Researcher: The target is an HTH gntR-type domain-containing protein from Micromonosporaceae. Its site is largely helical, with neighbouring strand and loop residues, and the binder is a nanobody.

Target sequence: MPIEPHLDRVLRLIRENIAAGTWPPGHKLPTHRQLAEEYGVGMTTIRQAVLLLRTTGELNGHQGVGVFVPDKG

Starting nanobody: QWQLVESGGGLVQAGGSLRLSCTASGFTVSDHPMGWYRQTAGNEREWVAFIFLGGILIYADSVKGRFTISRDNAKNTVYLQMNSLKPEDTAVYYCAAVIYDDDDDDDAGYPYWGQGTPVTVSS

Backbone model:
Amino acid sequence: MPIEPHLDRVLRLIRENIAAGTWPPGHKLPTHRQLAEEYGVGMTTIRQAVLLLRTTGELNGHQGVGVFVPDKG
Amino acid sequence: QWQLVESGGGLVQAGGSLRLSCTASGFTVSDHPMGWYRQTAGNEREWVAFIFLGGILIYADSVKGRFTISRDNAKNTVYLQMNSLKPEDTAVYYCAAVIYDDDDDDDAGYPYWGQGTPVTVSS
Repeated sequence: MPIEPHLDRVLRLIRENIAAGTWPPGHKLPTHRQLAEEYGVGMTTIRQAVLLLRTTGELNGHQGVGVFVPDKG
Repeated sequence: QWQLVESGGGLVQAGGSLRLSCTASGFTVSDHPMGWYRQTAGNEREWVAFIFLGGILIYADSVKGRFTISRDNAKNTVYLQMNSLKPEDTAVYYCAAVIYDDDDDDDAGYPYWGQGTPVTVSS
């Protein structure tokens, strides 16, 4: 189950939505299931992408609440 | 049931090297994203290095080129090789495994922490 080629694409697509303002600061991302369906990948790939972006600070995650684009201030 | 045990910390001179180990029990390290964080007094834990499912690695800018994260699945252990150590690397280093709630489509995951291993880098 190769995750890496799908992972790179998912990271790019998420970053593009943030950069383009499609997901503005404070925006709650679609659920992991919704993203998996939209991007045509498995849930594991979405979880890895979101975790990576949370780790680097590009996304904020809150247990039981969801994943958000960080506020600028 | 789950346990993460860090080891390999200690006192080292600037420019030196240490290898931290994080041995898991109760789960398989290759089934979880795993990483290292560090914490200095009065500050929040900060990420250092992460290994993702499939072997993708990321490093904090402050440690790139000096630290290497790796995994030995046969020993159920994750390592942090720390080279060219600086006094600012002084911290308690924590191993973490990321846990997800499979019932929650929005679950961002959260860390399961080890107890930490102190590292002191003297000038």

Modeller: All structures here are models, and each effect on binding is predicted by scoring them rather than measured. Numbering is sequential along each chain, without an antibody scheme.

Researcher: What does the replacement Tyr110→Trp do in the nanobody's CDR3?

Modeller: Predicted affinity is about unchanged, so the starting design remains the running best. Either ring rests against target Gln63, and the larger one finds no new partner.

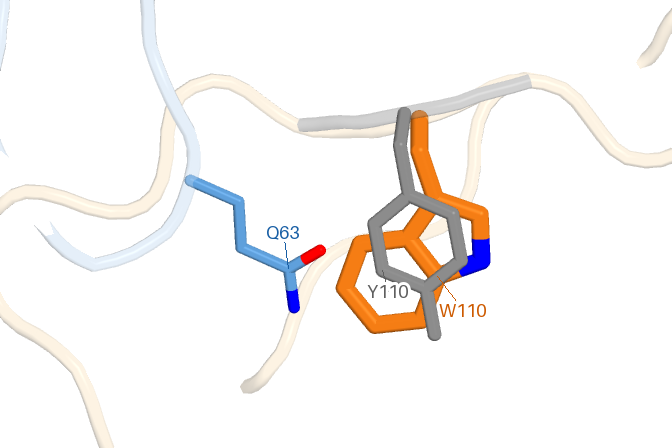
Tyr110→Trp beside target Gln63, with the old side chain gray, the new one orange and target residues blue. Dashes in these pictures mark polar contacts in a single prediction; only those that persist from model to model count as bonds in the text.

Researcher: And Tyr100→Phe, also in CDR3?

Modeller: It scores above the running best and is carried forward. Tyrosine hydrogen-bonds to the backbone of target Arg47; phenylalanine gives up that bond but touches both Arg47 and Leu51. Nonpolar contact seems to matter more here than the hydroxyl.

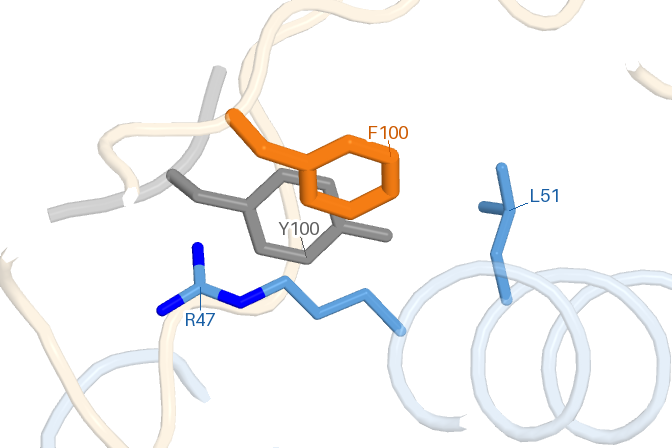
Tyr100→Phe with target Arg47 and Leu51.

Researcher: What about Phe100→Glu?

Modeller: Predicted affinity decreases, so Phe100 stays. Glutamate might be expected to pair with target Arg47, but it makes no lasting contact, and the ring's packing against Arg47 and Leu51 is gone.

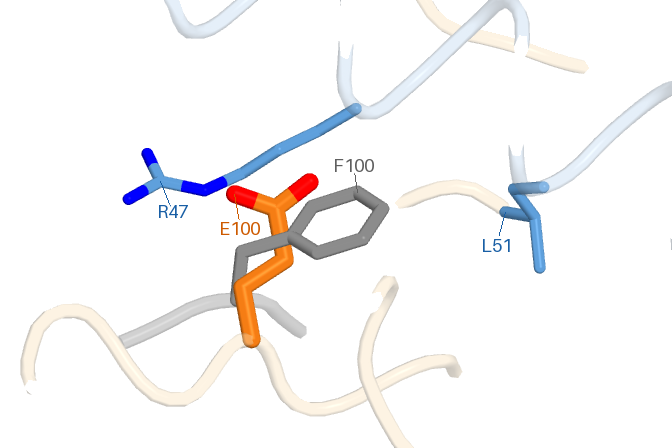
Phe100→Glu with target Arg47 and Leu51.

Researcher: How do Pro33→Asp, Leu53→Ile, Phe100→Tyr and Ala108→Tyr fare together?

Modeller: That design scores below the running best and is dropped. Tyr108 spreads across the target around Arg54 and Gln63, and Asp33 hydrogen-bonds to target Gln48. However, binder positions 33 and 100 leave target Leu51, and position 53 loses its backbone hydrogen bond to Gln48. The losses may outweigh the gains, though no single replacement can be blamed.

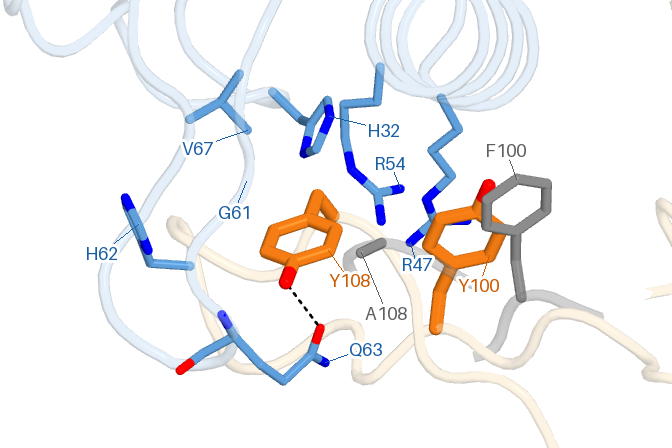
Ala108→Tyr and Phe100→Tyr with target residues including Arg47, Arg54 and Gln63.

Researcher: Val98→Trp with Gly109→Ser?

Modeller: Predicted affinity increases, and both are kept. Tryptophan meets target Leu51 as valine does, while serine only grazes target Leu51 and Arg54. The binder's Phe100 also reaches target Gln48. Fuller coverage of this helix may help, but the two replacements' effects cannot be separated.

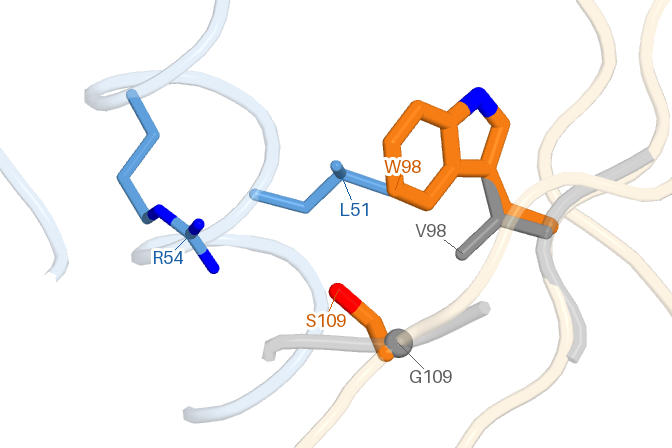
Val98→Trp and Gly109→Ser with target Leu51 and Arg54.

Researcher: What happens with Asp107→Gln?

Modeller: Predicted affinity is lower, so Asp107 remains. Aspartate lies against target His32, whereas the longer, neutral glutamine merely brushes His32, Gln63 and Gly64. The looser contact or the missing charge could be responsible.

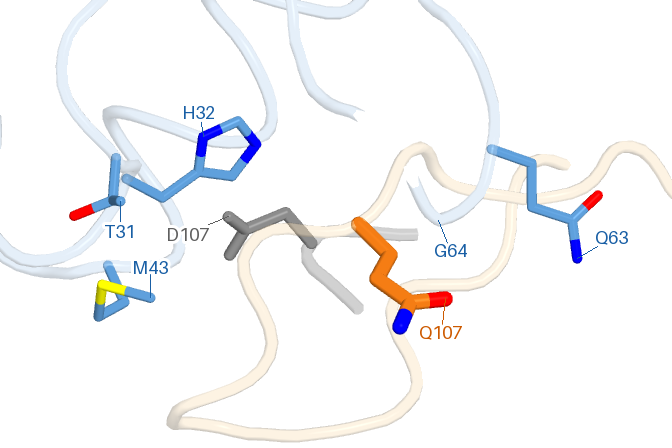
Asp107→Gln with target residues including His32, Gln63 and Gly64.

Researcher: And Pro33→Tyr in CDR1 with Ile56→Arg in CDR2?

Modeller: The pair scores far below the running best and is discarded. Arg56 still touches target Leu7 and adds a salt bridge to Asp8, while Tyr33 reaches target Gln48 as well as Leu51. Yet the backbone hydrogen bond from binder Leu53 to Gln48 disappears, suggesting that the bulkier side chains disturb the fit.

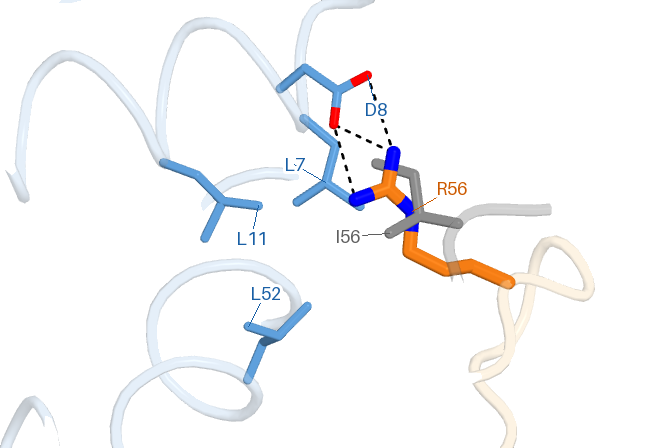
Ile56→Arg with target Leu7, Asp8, Leu11 and Leu52.

Researcher: Leu53→His together with Asp107→Leu?

Modeller: Predicted affinity decreases sharply, and neither is kept. His53 preserves the backbone bond to target Gln48 but loses leucine's packing there, and binder Phe52 also leaves Gln48. Leu107 contacts target Arg54 instead of His32. Either replacement could carry the cost.

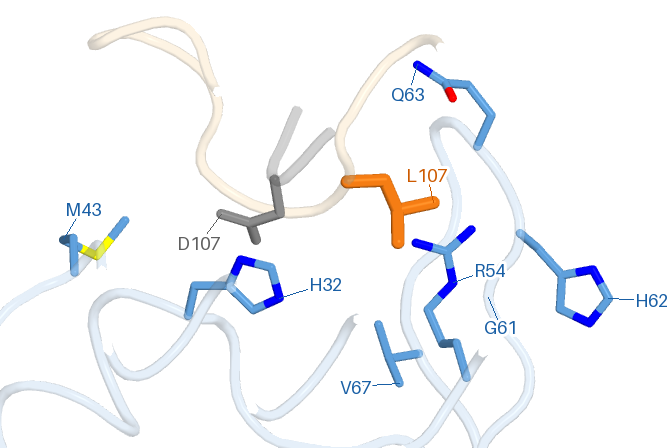
Asp107→Leu with target residues including His32 and Arg54.

Researcher: How does Trp98→Tyr compare?

Modeller: It scores below the running best, which keeps Trp98. Both rings touch target Leu51, but with tyrosine, binder Phe50 loses target Thr55 and binder Phe52 loses target Gln48. The cost may therefore arise indirectly, through CDR2.

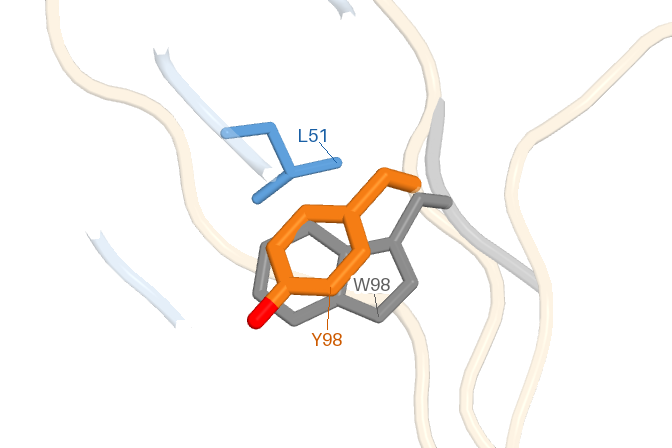
Trp98→Tyr with target Leu51.

Researcher: What about Ile56→Leu?

Modeller: Predicted affinity is higher, making this the running best. Both isomers sit against target Leu7, so the contacts do not explain the gain. Leucine branches farther from the backbone and may fit this nonpolar spot more comfortably.

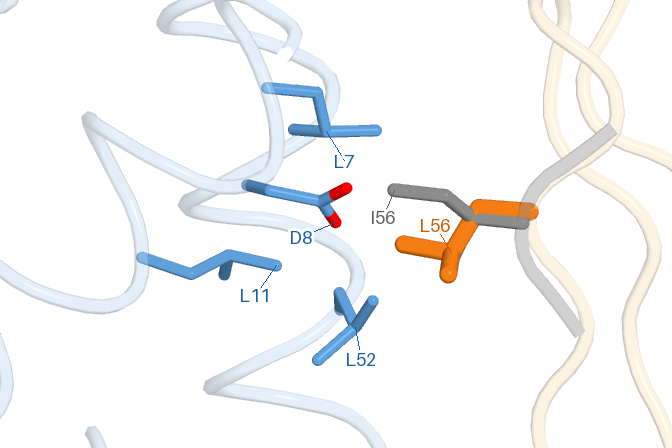
Ile56→Leu with target Leu7, Asp8, Leu11 and Leu52.

Researcher: Suppose Trp98→Val, Ile99→Val, Phe100→Tyr and Ser109→Gly come together.

Modeller: Predicted affinity is much lower, and the running best stands. Val98 still meets target Leu51, while binder positions 99 and 109 make little or no contact. Tyr100 regains its bond to the backbone of target Arg47 but loses Gln48 and Leu51, and binder Leu56 leaves target Leu7. This fits the earlier preference for Phe100 without isolating it.

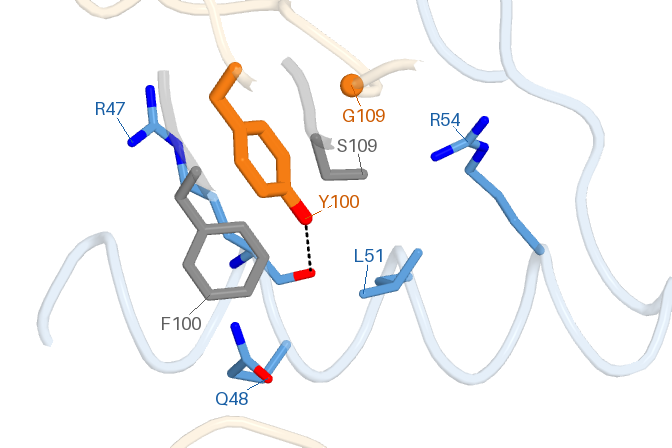
Phe100→Tyr and Ser109→Gly with target Arg47, Gln48, Leu51 and Arg54.

Researcher: And Phe52→Trp in CDR2?

Modeller: It scores far below the running best, so Phe52 stays. Either ring contacts target Gln48, Leu51 and Leu52, but with tryptophan, binder Leu56 shifts from target Leu7 to Ile3, and binder Phe50 loses target Thr55. The larger ring probably crowds its neighbours.

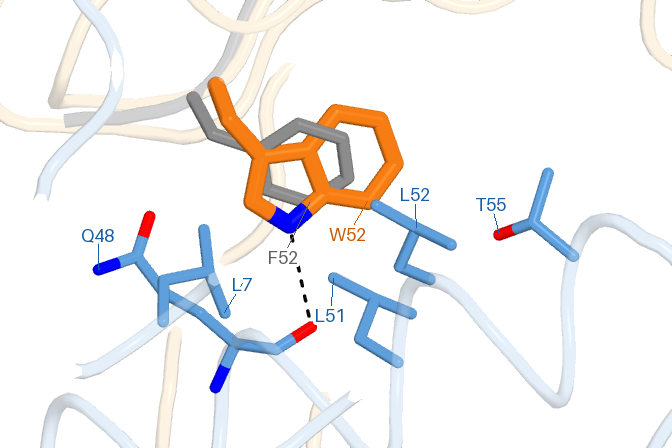
Phe52→Trp with target Leu7, Gln48, Leu51, Leu52 and Thr55.

Researcher: What does Asp106→Asn do?

Modeller: The design scores about level with the running best and is not adopted. Contact with target Gly66 gives way to a faint touch on Gly64. Binder Asp104 and Asp107 gain polar contacts with target Arg33 and His32, respectively, perhaps compensating.

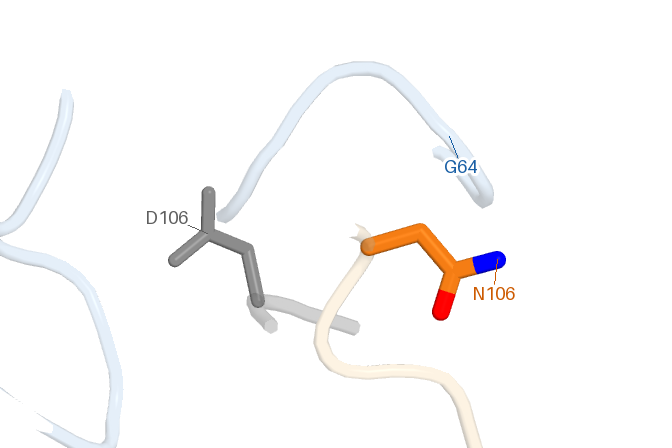
Asp106→Asn with target Gly64, the old binder superimposed on the new pose.

Researcher: And its neighbour, Asp105→Tyr?

Modeller: Predicted affinity hardly changes, and Asp105 is retained. Tyrosine trades a salt bridge to target Arg33 for contact with Gly64, while binder Asp106 engages target His32 and binder Asp107 pairs with target Arg54. This acidic stretch appears to have several comparable arrangements.

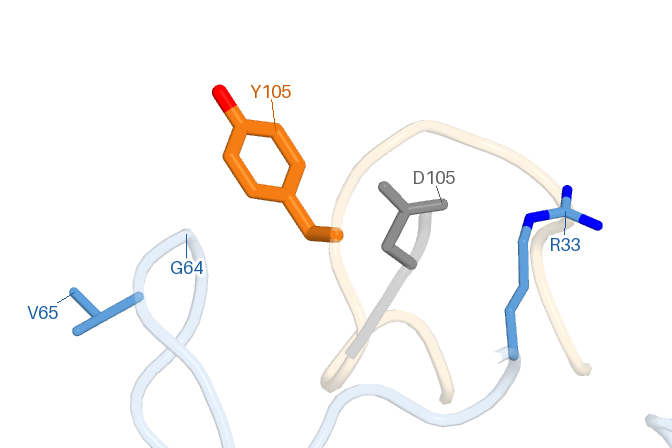
Asp105→Tyr with target Arg33, Gly64 and Val65.

Researcher: What comes of Phe50→Leu, Leu57→Thr, Trp98→Val and Ala108→Leu?

Modeller: Predicted affinity increases, and all four are carried forward. Leu108 reaches target Gln63, where alanine has no stable contact. Leu50 and Val98 maintain contact with target Thr55 and Leu51, respectively, and Thr57 has no steady partner. Binder Phe52 gains target Leu7, and binder Ile58 gains Thr55. The added packing may outweigh a lost hydrogen bond to Thr55 and a lost salt bridge to target Arg47, but the credit belongs to the group.

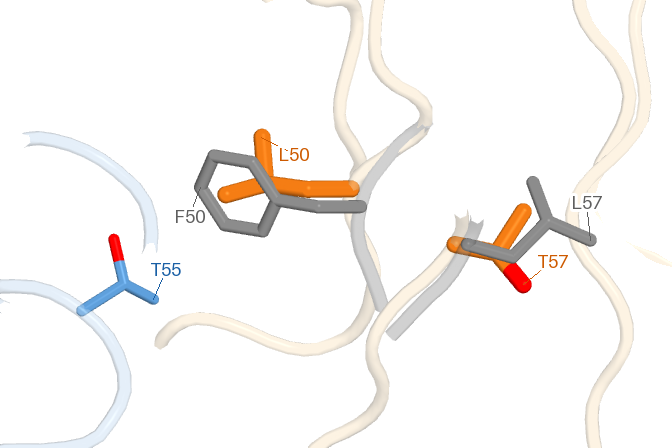
Phe50→Leu and Leu57→Thr with target Thr55.

Researcher: How about Asp106→Ile?

Modeller: Predicted affinity is about the same, so the running best keeps Asp106. Isoleucine touches target Val65 in addition to Gly64, with no evident benefit.

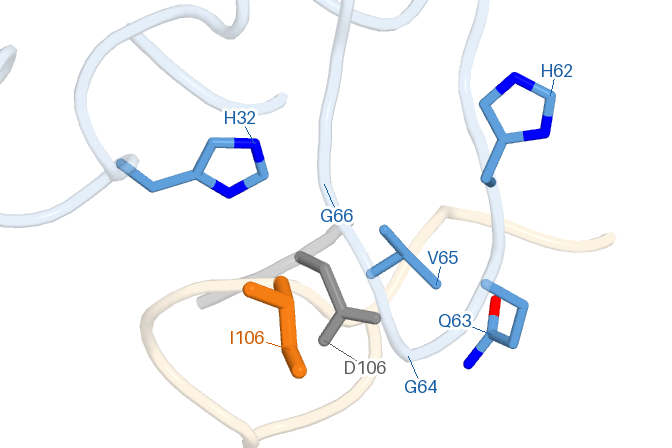
Asp106→Ile with target residues including Gly64 and Val65.

Researcher: Phe52→Gln with Asp101→Pro?

Modeller: This design scores below the running best and is set aside. Gln52 hydrogen-bonds to the backbone of target Gln48 but abandons Leu7, Leu51 and Leu52, while Pro101 only skims target Arg47. Lost hydrophobic contact is a plausible cause, although proline may also constrain CDR3.

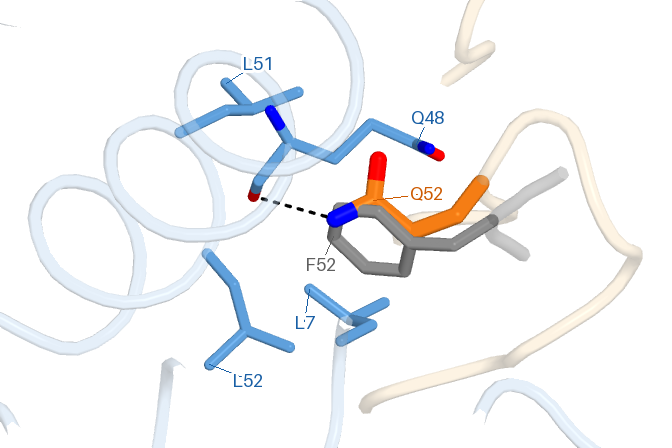
Phe52→Gln with target Leu7, Gln48, Leu51 and Leu52.

Researcher: And Pro33→Lys with Asp107→Phe?

Modeller: Predicted affinity is far lower, and neither is adopted. Beforehand, Pro33 rests on target Leu51 and Asp107 touches the target only lightly. The variant cannot be placed reliably, so its contacts offer no explanation.

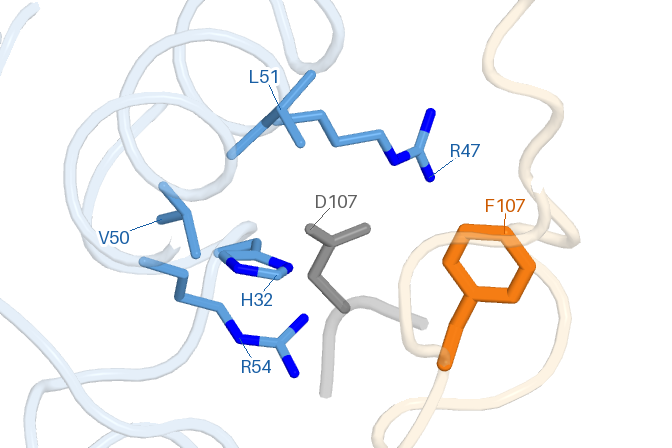
Asp107→Phe with target His32, Arg47, Val50, Leu51 and Arg54, the variant superimposed on the earlier design's pose.

Researcher: Which design is best overall?

Modeller: The one carrying Phe50→Leu, Ile56→Leu, Leu57→Thr, Tyr100→Phe, Ala108→Leu and Gly109→Ser. It scores far above the start, and its interface is modelled with confidence.

Its sequence: QWQLVESGGGLVQAGGSLRLSCTASGFTVSDHPMGWYRQTAGNEREWVALIFLGGLTIYADSVKGRFTISRDNAKNTVYLQMNSLKPEDTAVYYCAAVIFDDDDDDDLSYPYWGQGTPVTVSS

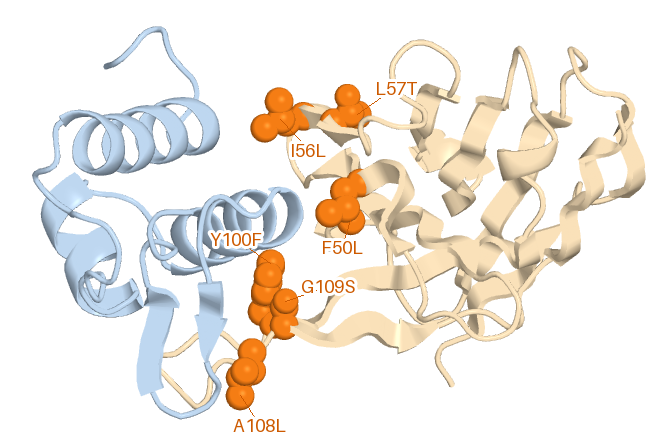
The final complex, with the target pale blue, the binder pale orange and side chains that differ from the start as orange spheres.

Researcher: What does this target want from a binder?

Modeller: The predictions favor closely fitted nonpolar side chains over target Leu7, Gln48, Leu51, Leu52 and Thr55. On the binder, single replacements support phenylalanine over tyrosine or glutamate at 100, phenylalanine over tryptophan at 52, and leucine over isoleucine at 56. Binder Pro33 and Val98 cover target Leu51, binder Trp47, Leu50 and Ile58 meet target Thr55, and binder Leu53 holds target Gln48 through packing and a backbone hydrogen bond. Binder Leu108 extends the interface to target Gln63, though its support comes only from a combination.

Binder positions 105 and 106 tolerate the replacements tried, whereas glutamine at 107 scores below aspartate, and tyrosine at 98 below tryptophan. The predictions argue against extra bulk at 52 and, more tentatively, against charged residues at 33 or 56 and against giving up nonpolar packing for new polar contacts.